The target is a thioredoxin domain-containing protein from Prevotellaceae, possibly just one domain of it: MAKSPYFDETEKERIGFKLKLARKNLPGTQATNISFMQEDGKPHQLSDYRGKKVILYFYDPDCENCHKISAWLDKQTIPAGFSLLRIVADNRLSTIYGLKAMPTIYLLDKENKVILKDCTPEQLMEALRGNENRK

The starting binder is a nanobody: EVQLVESGGGLVQPGGSLRLSCTTSTSIVIFTTMGWYRQAPGKQRELVASIALDGTTNYADSMKGRFTISRDNARNTVFLEMNNLTTEDTAVYYCNAIRNGFLGTLKEYWGQGTQVTVSS

The predicted pose of the binder on its target:
Amino acid sequence: MAKSPYFDETEKERIGFKLKLARKNLPGTQATNISFMQEDGKPHQLSDYRGKKVILYFYDPDCENCHKISAWLDKQTIPAGFSLLRIVADNRLSTIYGLKAMPTIYLLDKENKVILKDCTPEQLMEALRGNENRK
Amino acid sequence: EVQLVESGGGLVQPGGSLRLSCTTSTSIVIFTTMGWYRQAPGKQRELVASIALDGTTNYADSMKGRFTISRDNARNTVFLEMNNLTTEDTAVYYCNAIRNGFLGTLKEYWGQGTQVTVSS
């Protein structure tokens, strides 16, 4: 897909379409459904995890910072209302979710709408300890 | 880090059988392909068998009918069953795994190898 730096009305429409694609998975929007493999050797769909809040943890097993965050996640008690999905990023998932750095963490509500996009461990920790206890 | 550990090699008489195991430090479902290679003294490393995530297998022509590759996702292990072994099967056998990395780079991993010796 070629993109011109010069803009007229047709270019504004193309830029608007590209911005809509680049804005996929913004907070408040429906997270893009994805297929990924689990330990049972079968593909799972993100849509299968509706009913609980979802922590989407995209990582690379060779990434040093991912090792640190994975170890940190292992020490956390995941509340009963959350599902933790650890997903090894590949080029397909990186394209779909616009992943530019590892690790990347999303928090989704129980209908798979995005609450937090590319959140920090601190932001996730606050969410794990209860949104209803915001004070 | 991804680590591949082979086991099951050893000394066997001609006509005998061995089962090699390759266990990974990660789930094996992250690899698009896993396989076995071997290298005899003075020779180049050669493919023995490979298995894709979907279970599709590929064998070098000389191994067809004698060797079987399989996978056990629950145990993060790929197996090579070797039957009717001959002295020409003597080699170091290496586990190999390939995955699509972040940003499209292929990542390839090798084990340290396990010795198979077939001698009368």

The site spans a target strand and loop around Met37, Gln38 and Glu39, an acidic loop at Asp60, Pro61 and Asp62, and a stretch from Val88 to Met102 that includes a short helix. The nanobody starts with CDR1 against the target's Met37 and Val88, and CDR3 against the acidic loop and much of that stretch. Residues are numbered sequentially along each chain, not by an antibody scheme.

All structures and binding effects here are computed, and none is measured in a laboratory. Each design is compared with the parent, the best design up to that point.

What happens on changing the binder's valine 29 to phenylalanine and glycine 101 to alanine? Predicted affinity falls. In the parent, Val29 in CDR1 rests on the target's Met37, and Gly101 in CDR3 makes a backbone hydrogen bond with the target's Asn91. Both replacements add bulk, but the design has no reliable pose to show whether either causes crowding.

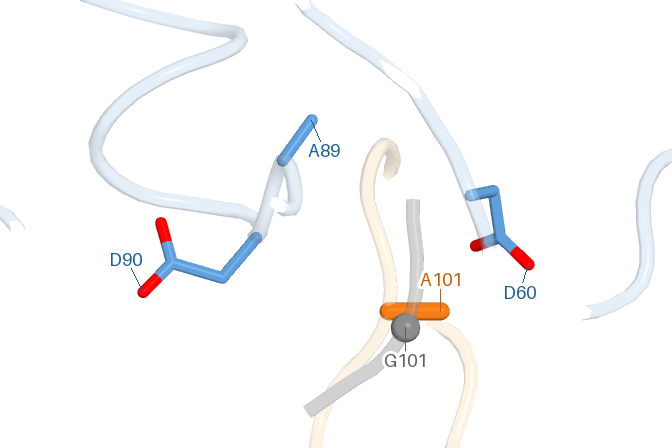
Glycine 101 to alanine near the target's Asp60, Ala89 and Asp90, with the old side chain gray, the new one orange and target residues blue. Each close-up shows one of several predicted models, with close polar atoms joined by dashes; a bond that most other predictions lack is treated as absent in the text.

What about valine 29 to proline, arginine 99 to serine and glycine 104 to glutamate? Predicted affinity falls sharply, and the binder cannot be placed with confidence. The parent's Arg99, in CDR3, forms salt bridges with the target's Asp60 and Asp62 and lies against Pro61. Serine lacks the charge and reach for that. Proline may also distort CDR1, and Glu104 adds negative charge near an acidic surface.

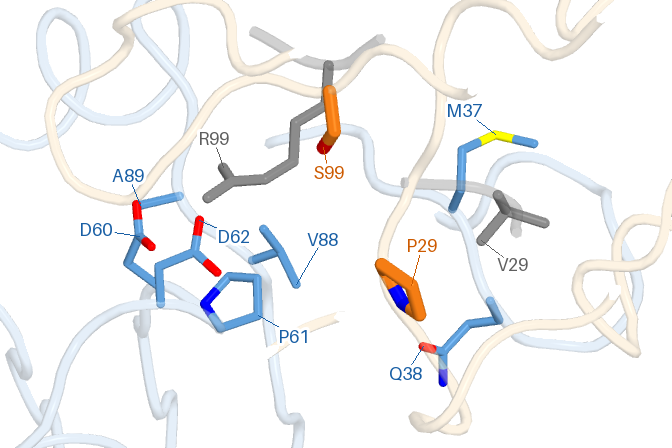
Arginine 99 to serine and valine 29 to proline, laid onto the parent's pose, with the target's Met37, Asp60 and Asp62.

How does the binder fare with leucine 53 to histidine and arginine 99 to proline? The pair is expected to hurt badly. Leu53 in CDR2 lies against the target's Met37, a greasy contact that polar histidine may suit less well. Proline cannot pair with the target's aspartates, and it restricts the CDR3 backbone. No trustworthy pose emerges to separate these effects.

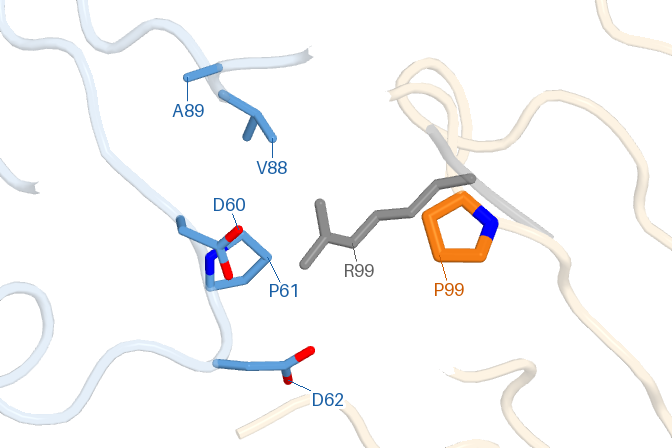
Arginine 99 to proline, laid onto the parent's pose, with the target's Asp60, Pro61 and Asp62.

And with isoleucine 30 to tyrosine and arginine 99 to phenylalanine? The result is a large fall in predicted affinity, with the pose left uncertain. The parent's Ile30 sits on the target's Val88, where tyrosine may be too large. Phenylalanine at binder position 99 could in principle cover the target's Pro61, but offers no charge to the aspartates on either side.

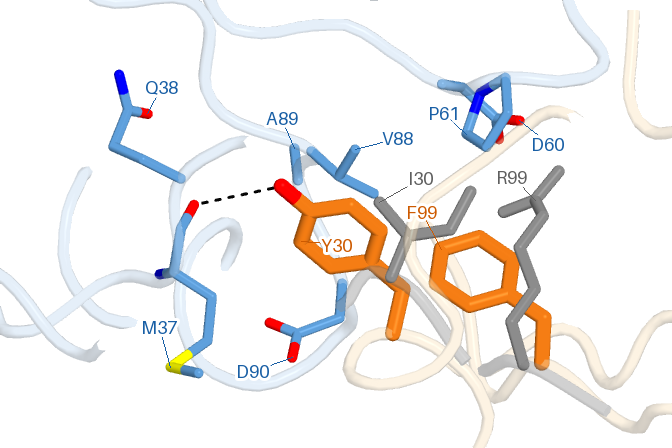
Arginine 99 to phenylalanine and isoleucine 30 to tyrosine, with the target's Asp60, Pro61 and Val88.

What follows from valine 29 to leucine, arginine 99 to lysine and phenylalanine 102 to proline? Predicted affinity drops steeply, again without a dependable pose. Leucine and lysine are conservative replacements, but proline removes the CDR3 ring that nestles against the target's Ser94 and Leu99 through Met102. That loss could be enough by itself, so whether lysine can stand in for the binder's Arg99 remains open.

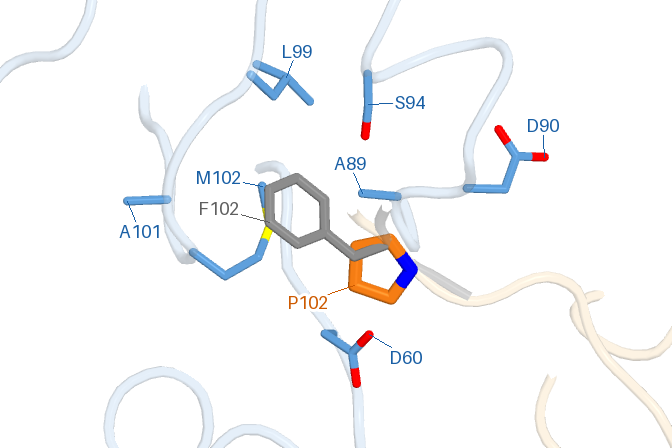
Phenylalanine 102 to proline, laid onto the parent's pose, with the target's Ser94, Leu99, Ala101 and Met102.

What do serine 27 to arginine and phenylalanine 102 to tryptophan do? Predicted affinity rises, and this design becomes the parent. Ser27 in CDR1 has no lasting contact, whereas arginine hydrogen bonds to the backbone of the target's Met37 and lies along Gln38 and Glu39. Tryptophan keeps the target's Lys100, Ala101 and Met102, gives up Leu99, and reaches Asp60, Ala89 and Asp90. Its backbone also hydrogen bonds to the target's Ser94. The larger ring probably fills this pocket better, though either replacement could supply the gain.

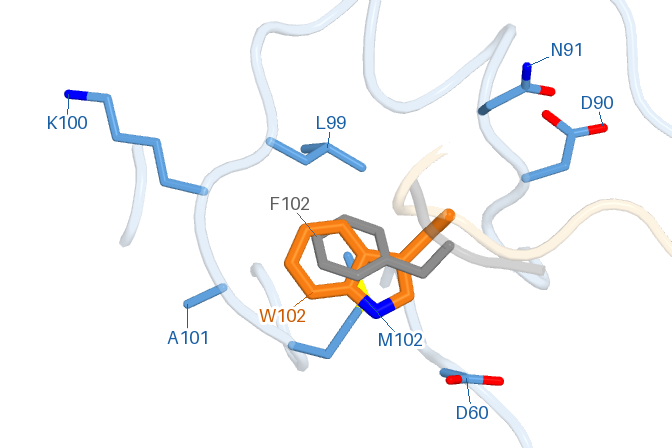
Phenylalanine 102 to tryptophan, with the target's Asp60, Asp90, Lys100, Ala101 and Met102.

What is the effect of valine 29 to threonine, tryptophan 102 to tyrosine and tyrosine 109 to threonine? Together they are expected to hurt. Thr29 still touches the target's Met37. Tyr102 keeps much of tryptophan's footprint but loses the target's Lys100 and Ala101. At the end of CDR3, Tyr109 leans on and hydrogen bonds to the target's Asp62, and the shorter threonine does neither. A new backbone bond from the binder's Val2 to that aspartate apparently does not compensate.

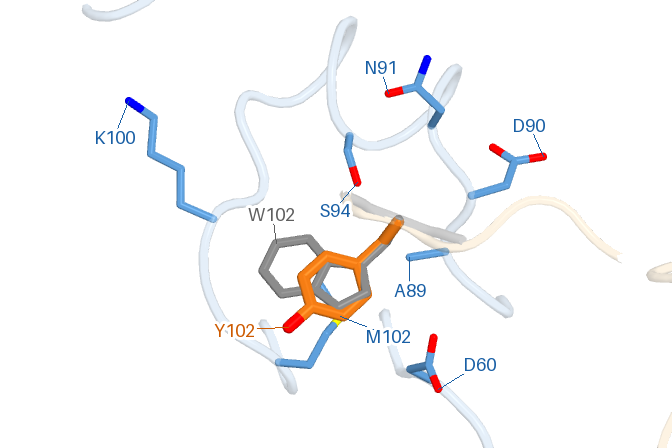
Tryptophan 102 to tyrosine, with the target's Asp60, Ala89, Asp90, Lys100 and Met102.

How about glycine 101 to histidine with tryptophan 102 to methionine? A steep fall in affinity is predicted. The binder's His101 keeps the backbone bond to the target's Asn91 and adds a hydrogen bond to Asp60, while the binder's Val2 and Lys107 pick up the target's Asp62. Methionine, however, touches only the target's Ala89, Ser94 and Met102. This suggests that extra polar contacts cannot make up for a broad, rigid ring in the pocket.

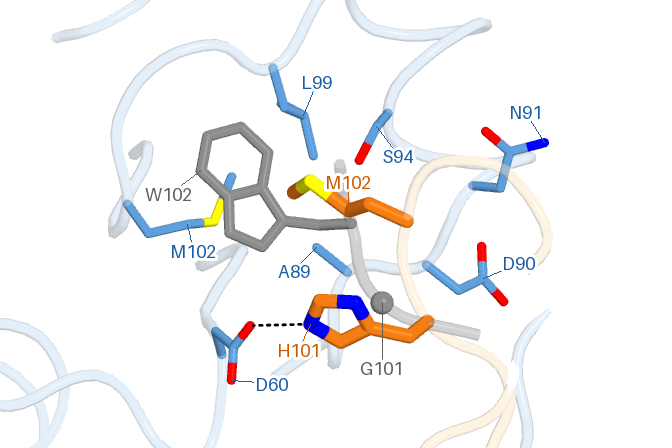
Tryptophan 102 to methionine and glycine 101 to histidine, with the target's Asp60, Ala89, Asn91, Ser94 and Met102.

What comes of arginine 27 to asparagine, arginine 99 to isoleucine and glycine 101 to histidine? These are expected to hurt greatly, and no pose is convincing. The binder gives up the arginine beside the target's Glu39 and the one bridging Asp60 and Asp62. Since His101 is compatible with a pose in the previous design, the lost arginines are the likelier cause.

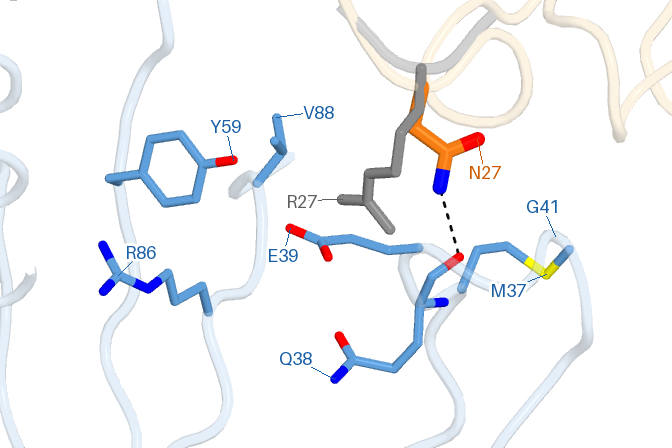
Arginine 27 to asparagine, with the target's Met37, Gln38 and Glu39.

Where do isoleucine 30 to arginine and tryptophan 102 to tyrosine lead? Predicted affinity falls a long way, and the binder's placement becomes unreliable. Tyr102 occupies the pocket in an earlier design, so suspicion rests more on Arg30, which puts a long, charged side chain where isoleucine meets the target's nonpolar Val88.

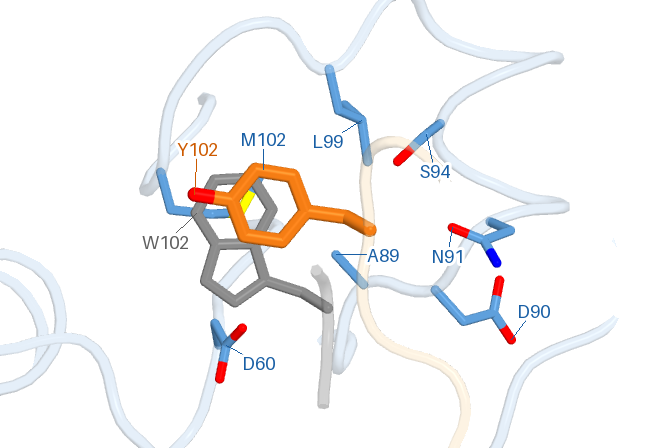
Tryptophan 102 to tyrosine, with the target's Ala89, Asp90, Ser94 and Met102.

What if glycine 101 goes to tyrosine, tryptophan 102 to methionine and glycine 104 to aspartate? The prediction is a heavy loss of affinity. With no firm pose, the reasons are conjecture: the pocket again loses its ring, and both glycines near the target's Asn91 acquire side chains, one bulky and one acidic.

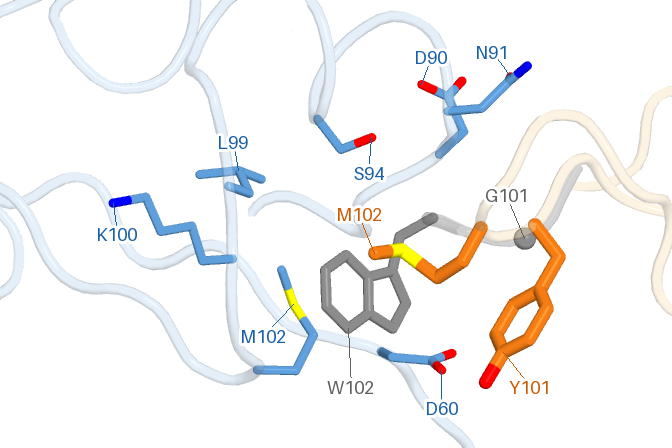
Tryptophan 102 to methionine and glycine 101 to tyrosine, laid onto the parent's pose, with the target's Asp60, Asn91 and Met102.

What about arginine 27 to phenylalanine, glycine 101 to serine and glycine 104 to arginine? Predicted affinity stays about level. Phe27 touches the target's Glu39 but loses Gln38 and the bond to Met37. Ser101 preserves the backbone bond to the target's Asn91, and Arg104 lies against that residue, which glycine only grazes. The binder's Val2 also bonds to the target's Asp62. Small gains and losses may cancel, but neither glycine appears essential.

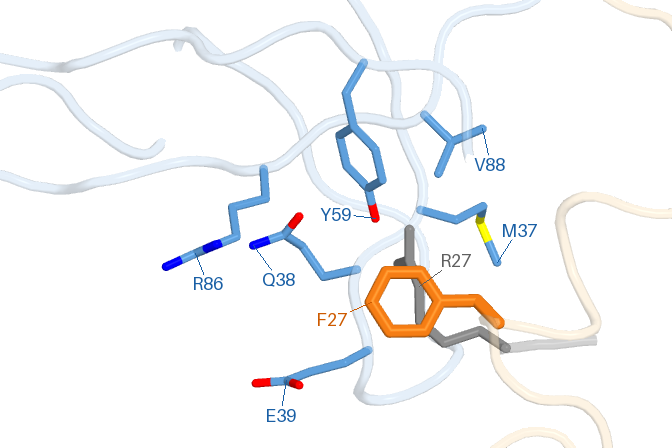
Arginine 27 to phenylalanine, with the target's Met37, Gln38 and Glu39.

How do arginine 27 to leucine and glycine 104 to methionine compare? They make little difference to predicted affinity. Leu27 lies along the target's Gln38 and Glu39 without arginine's hydrogen bond. Met104 rests on the target's Asn91, and the bond from the binder's Val2 to Asp62 reappears. Arg27 thus seems dispensable, which hints that tryptophan supplies the earlier gain.

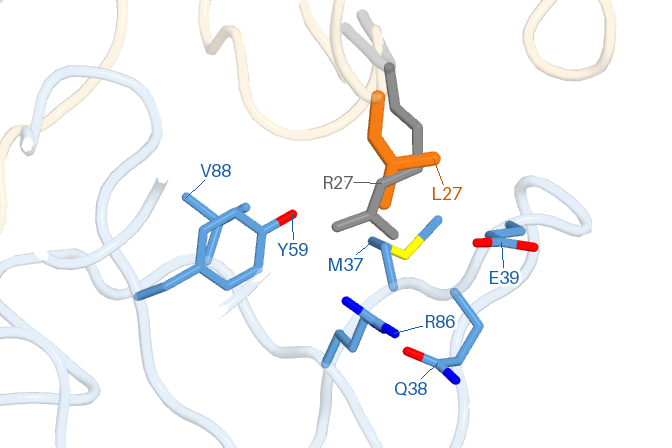
Arginine 27 to leucine, with the target's Met37, Gln38 and Glu39.

What happens with arginine 27 to alanine and isoleucine 28 to serine? The pair is expected to help, and both carry forward into a new parent. Ile28 makes no steady contact, but Ser28 touches the target's Gln38 and hydrogen bonds to both the side chain and backbone of Glu39. The binder's Thr26 and the backbone of Ala27 bond to that glutamate too. CDR1 shifts, moving Val29 onto the target's Val88 and Ile30 onto Met37, while the binder's Glu1 loses a bond to the target's His67. Smaller side chains probably let the loop settle around the glutamate.

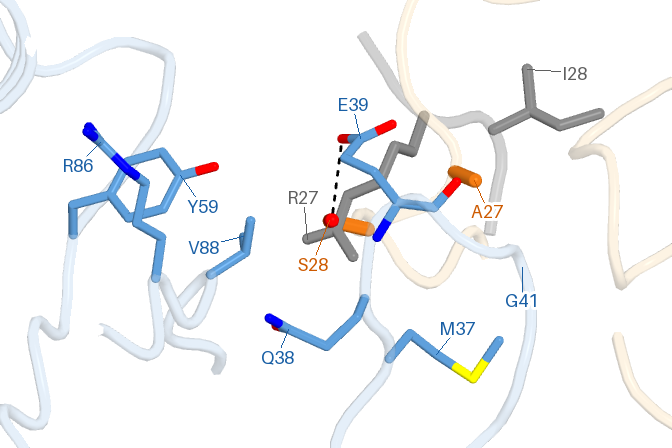
Arginine 27 to alanine and isoleucine 28 to serine, with the target's Met37, Gln38, Glu39 and Val88.

What results from glycine 101 to asparagine, leucine 103 to methionine and glycine 104 to tyrosine? Predicted affinity rises, so the parent takes on all three. Tyr104 lies against the target's Phe17, Asn91 and Ser94 and hydrogen bonds to the side chain and backbone of Thr95. Asn101 keeps the backbone bond to the target's Asn91, now joined by one from the binder's Asn100. Met103 loses leucine's faint touch on that residue. Tyrosine, combining a ring with a polar tip, is the likeliest contributor, although it is not tested alone.

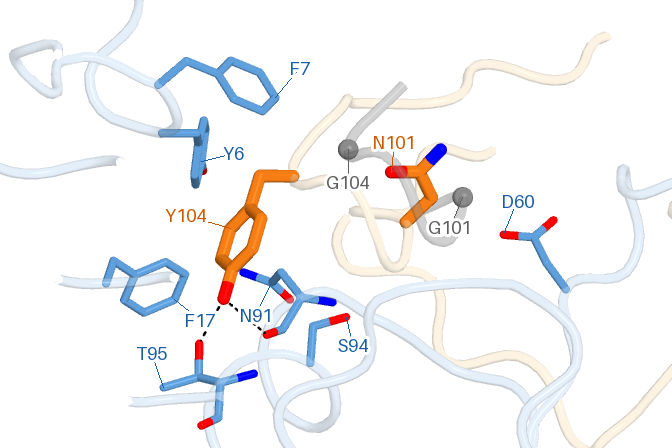
Glycine 104 to tyrosine and glycine 101 to asparagine, with the target's Phe17, Asn91, Ser94 and Thr95.

And what about alanine 27 to serine with serine 28 to isoleucine? Here predicted affinity falls. CDR1 regains its starting sequence, and binder residues 26 to 28 all let go of the target's Glu39. The binder's Val29 returns to the target's Met37, Ile30 to Val88 and Glu1 to His67. This supports the inference that the hydrogen bonds around the glutamate matter.

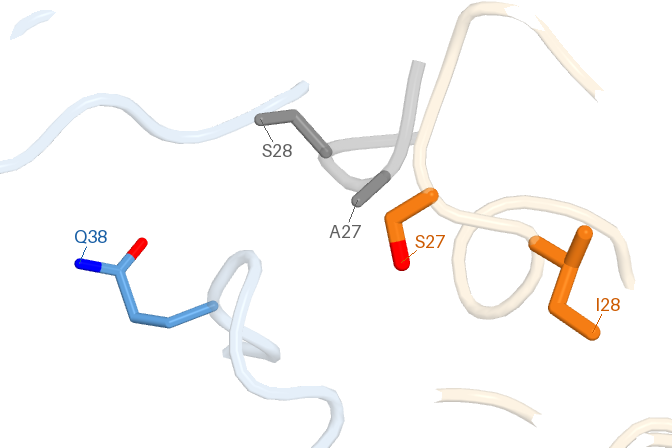
Serine 28 to isoleucine and alanine 27 to serine, with the parent laid onto the new pose and the target's Gln38 drawn.

The best design overall carries Ala27, Ser28, Asn101, Trp102, Met103 and Tyr104. Its modelled interface is confident, and its predicted affinity is far above that of the starting binder: EVQLVESGGGLVQPGGSLRLSCTTSTASVIFTTMGWYRQAPGKQRELVASIALDGTTNYADSMKGRFTISRDNARNTVFLEMNNLTTEDTAVYYCNAIRNNWMYTLKEYWGQGTQVTVSS

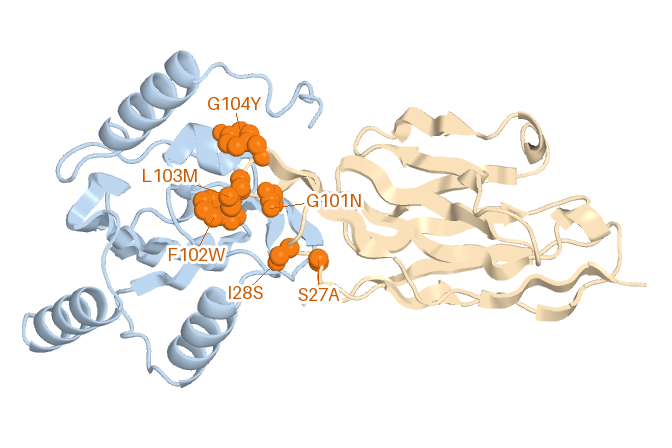
The whole final complex, with the target pale blue, the binder pale orange and side chains that differ from the start as orange spheres.

The predictions favor a binder anchored by CDR3. Position 102 wants a large aromatic, preferably tryptophan, between the target's Ala89, Asp90 and Lys100 to Met102. Arg99 and Tyr109 suit the target's acidic loop, and tyrosine at 104 suits the surface by Phe17 and Thr95. Position 101 accepts glycine, serine or asparagine, its backbone bonding to the target's Asn91. In CDR1, the predictions favor small residues at 27 and 28, with a hydroxyl at 28 for the target's Glu39, and compact nonpolar residues at 29 and 30 for Val88 and Met37.

They weigh against replacing the binder's Arg99, removing the ring at 102, putting bulk or charge at 30, and adding an acid at 104. Each of these appears only alongside other replacements, so its individual cost remains an inference.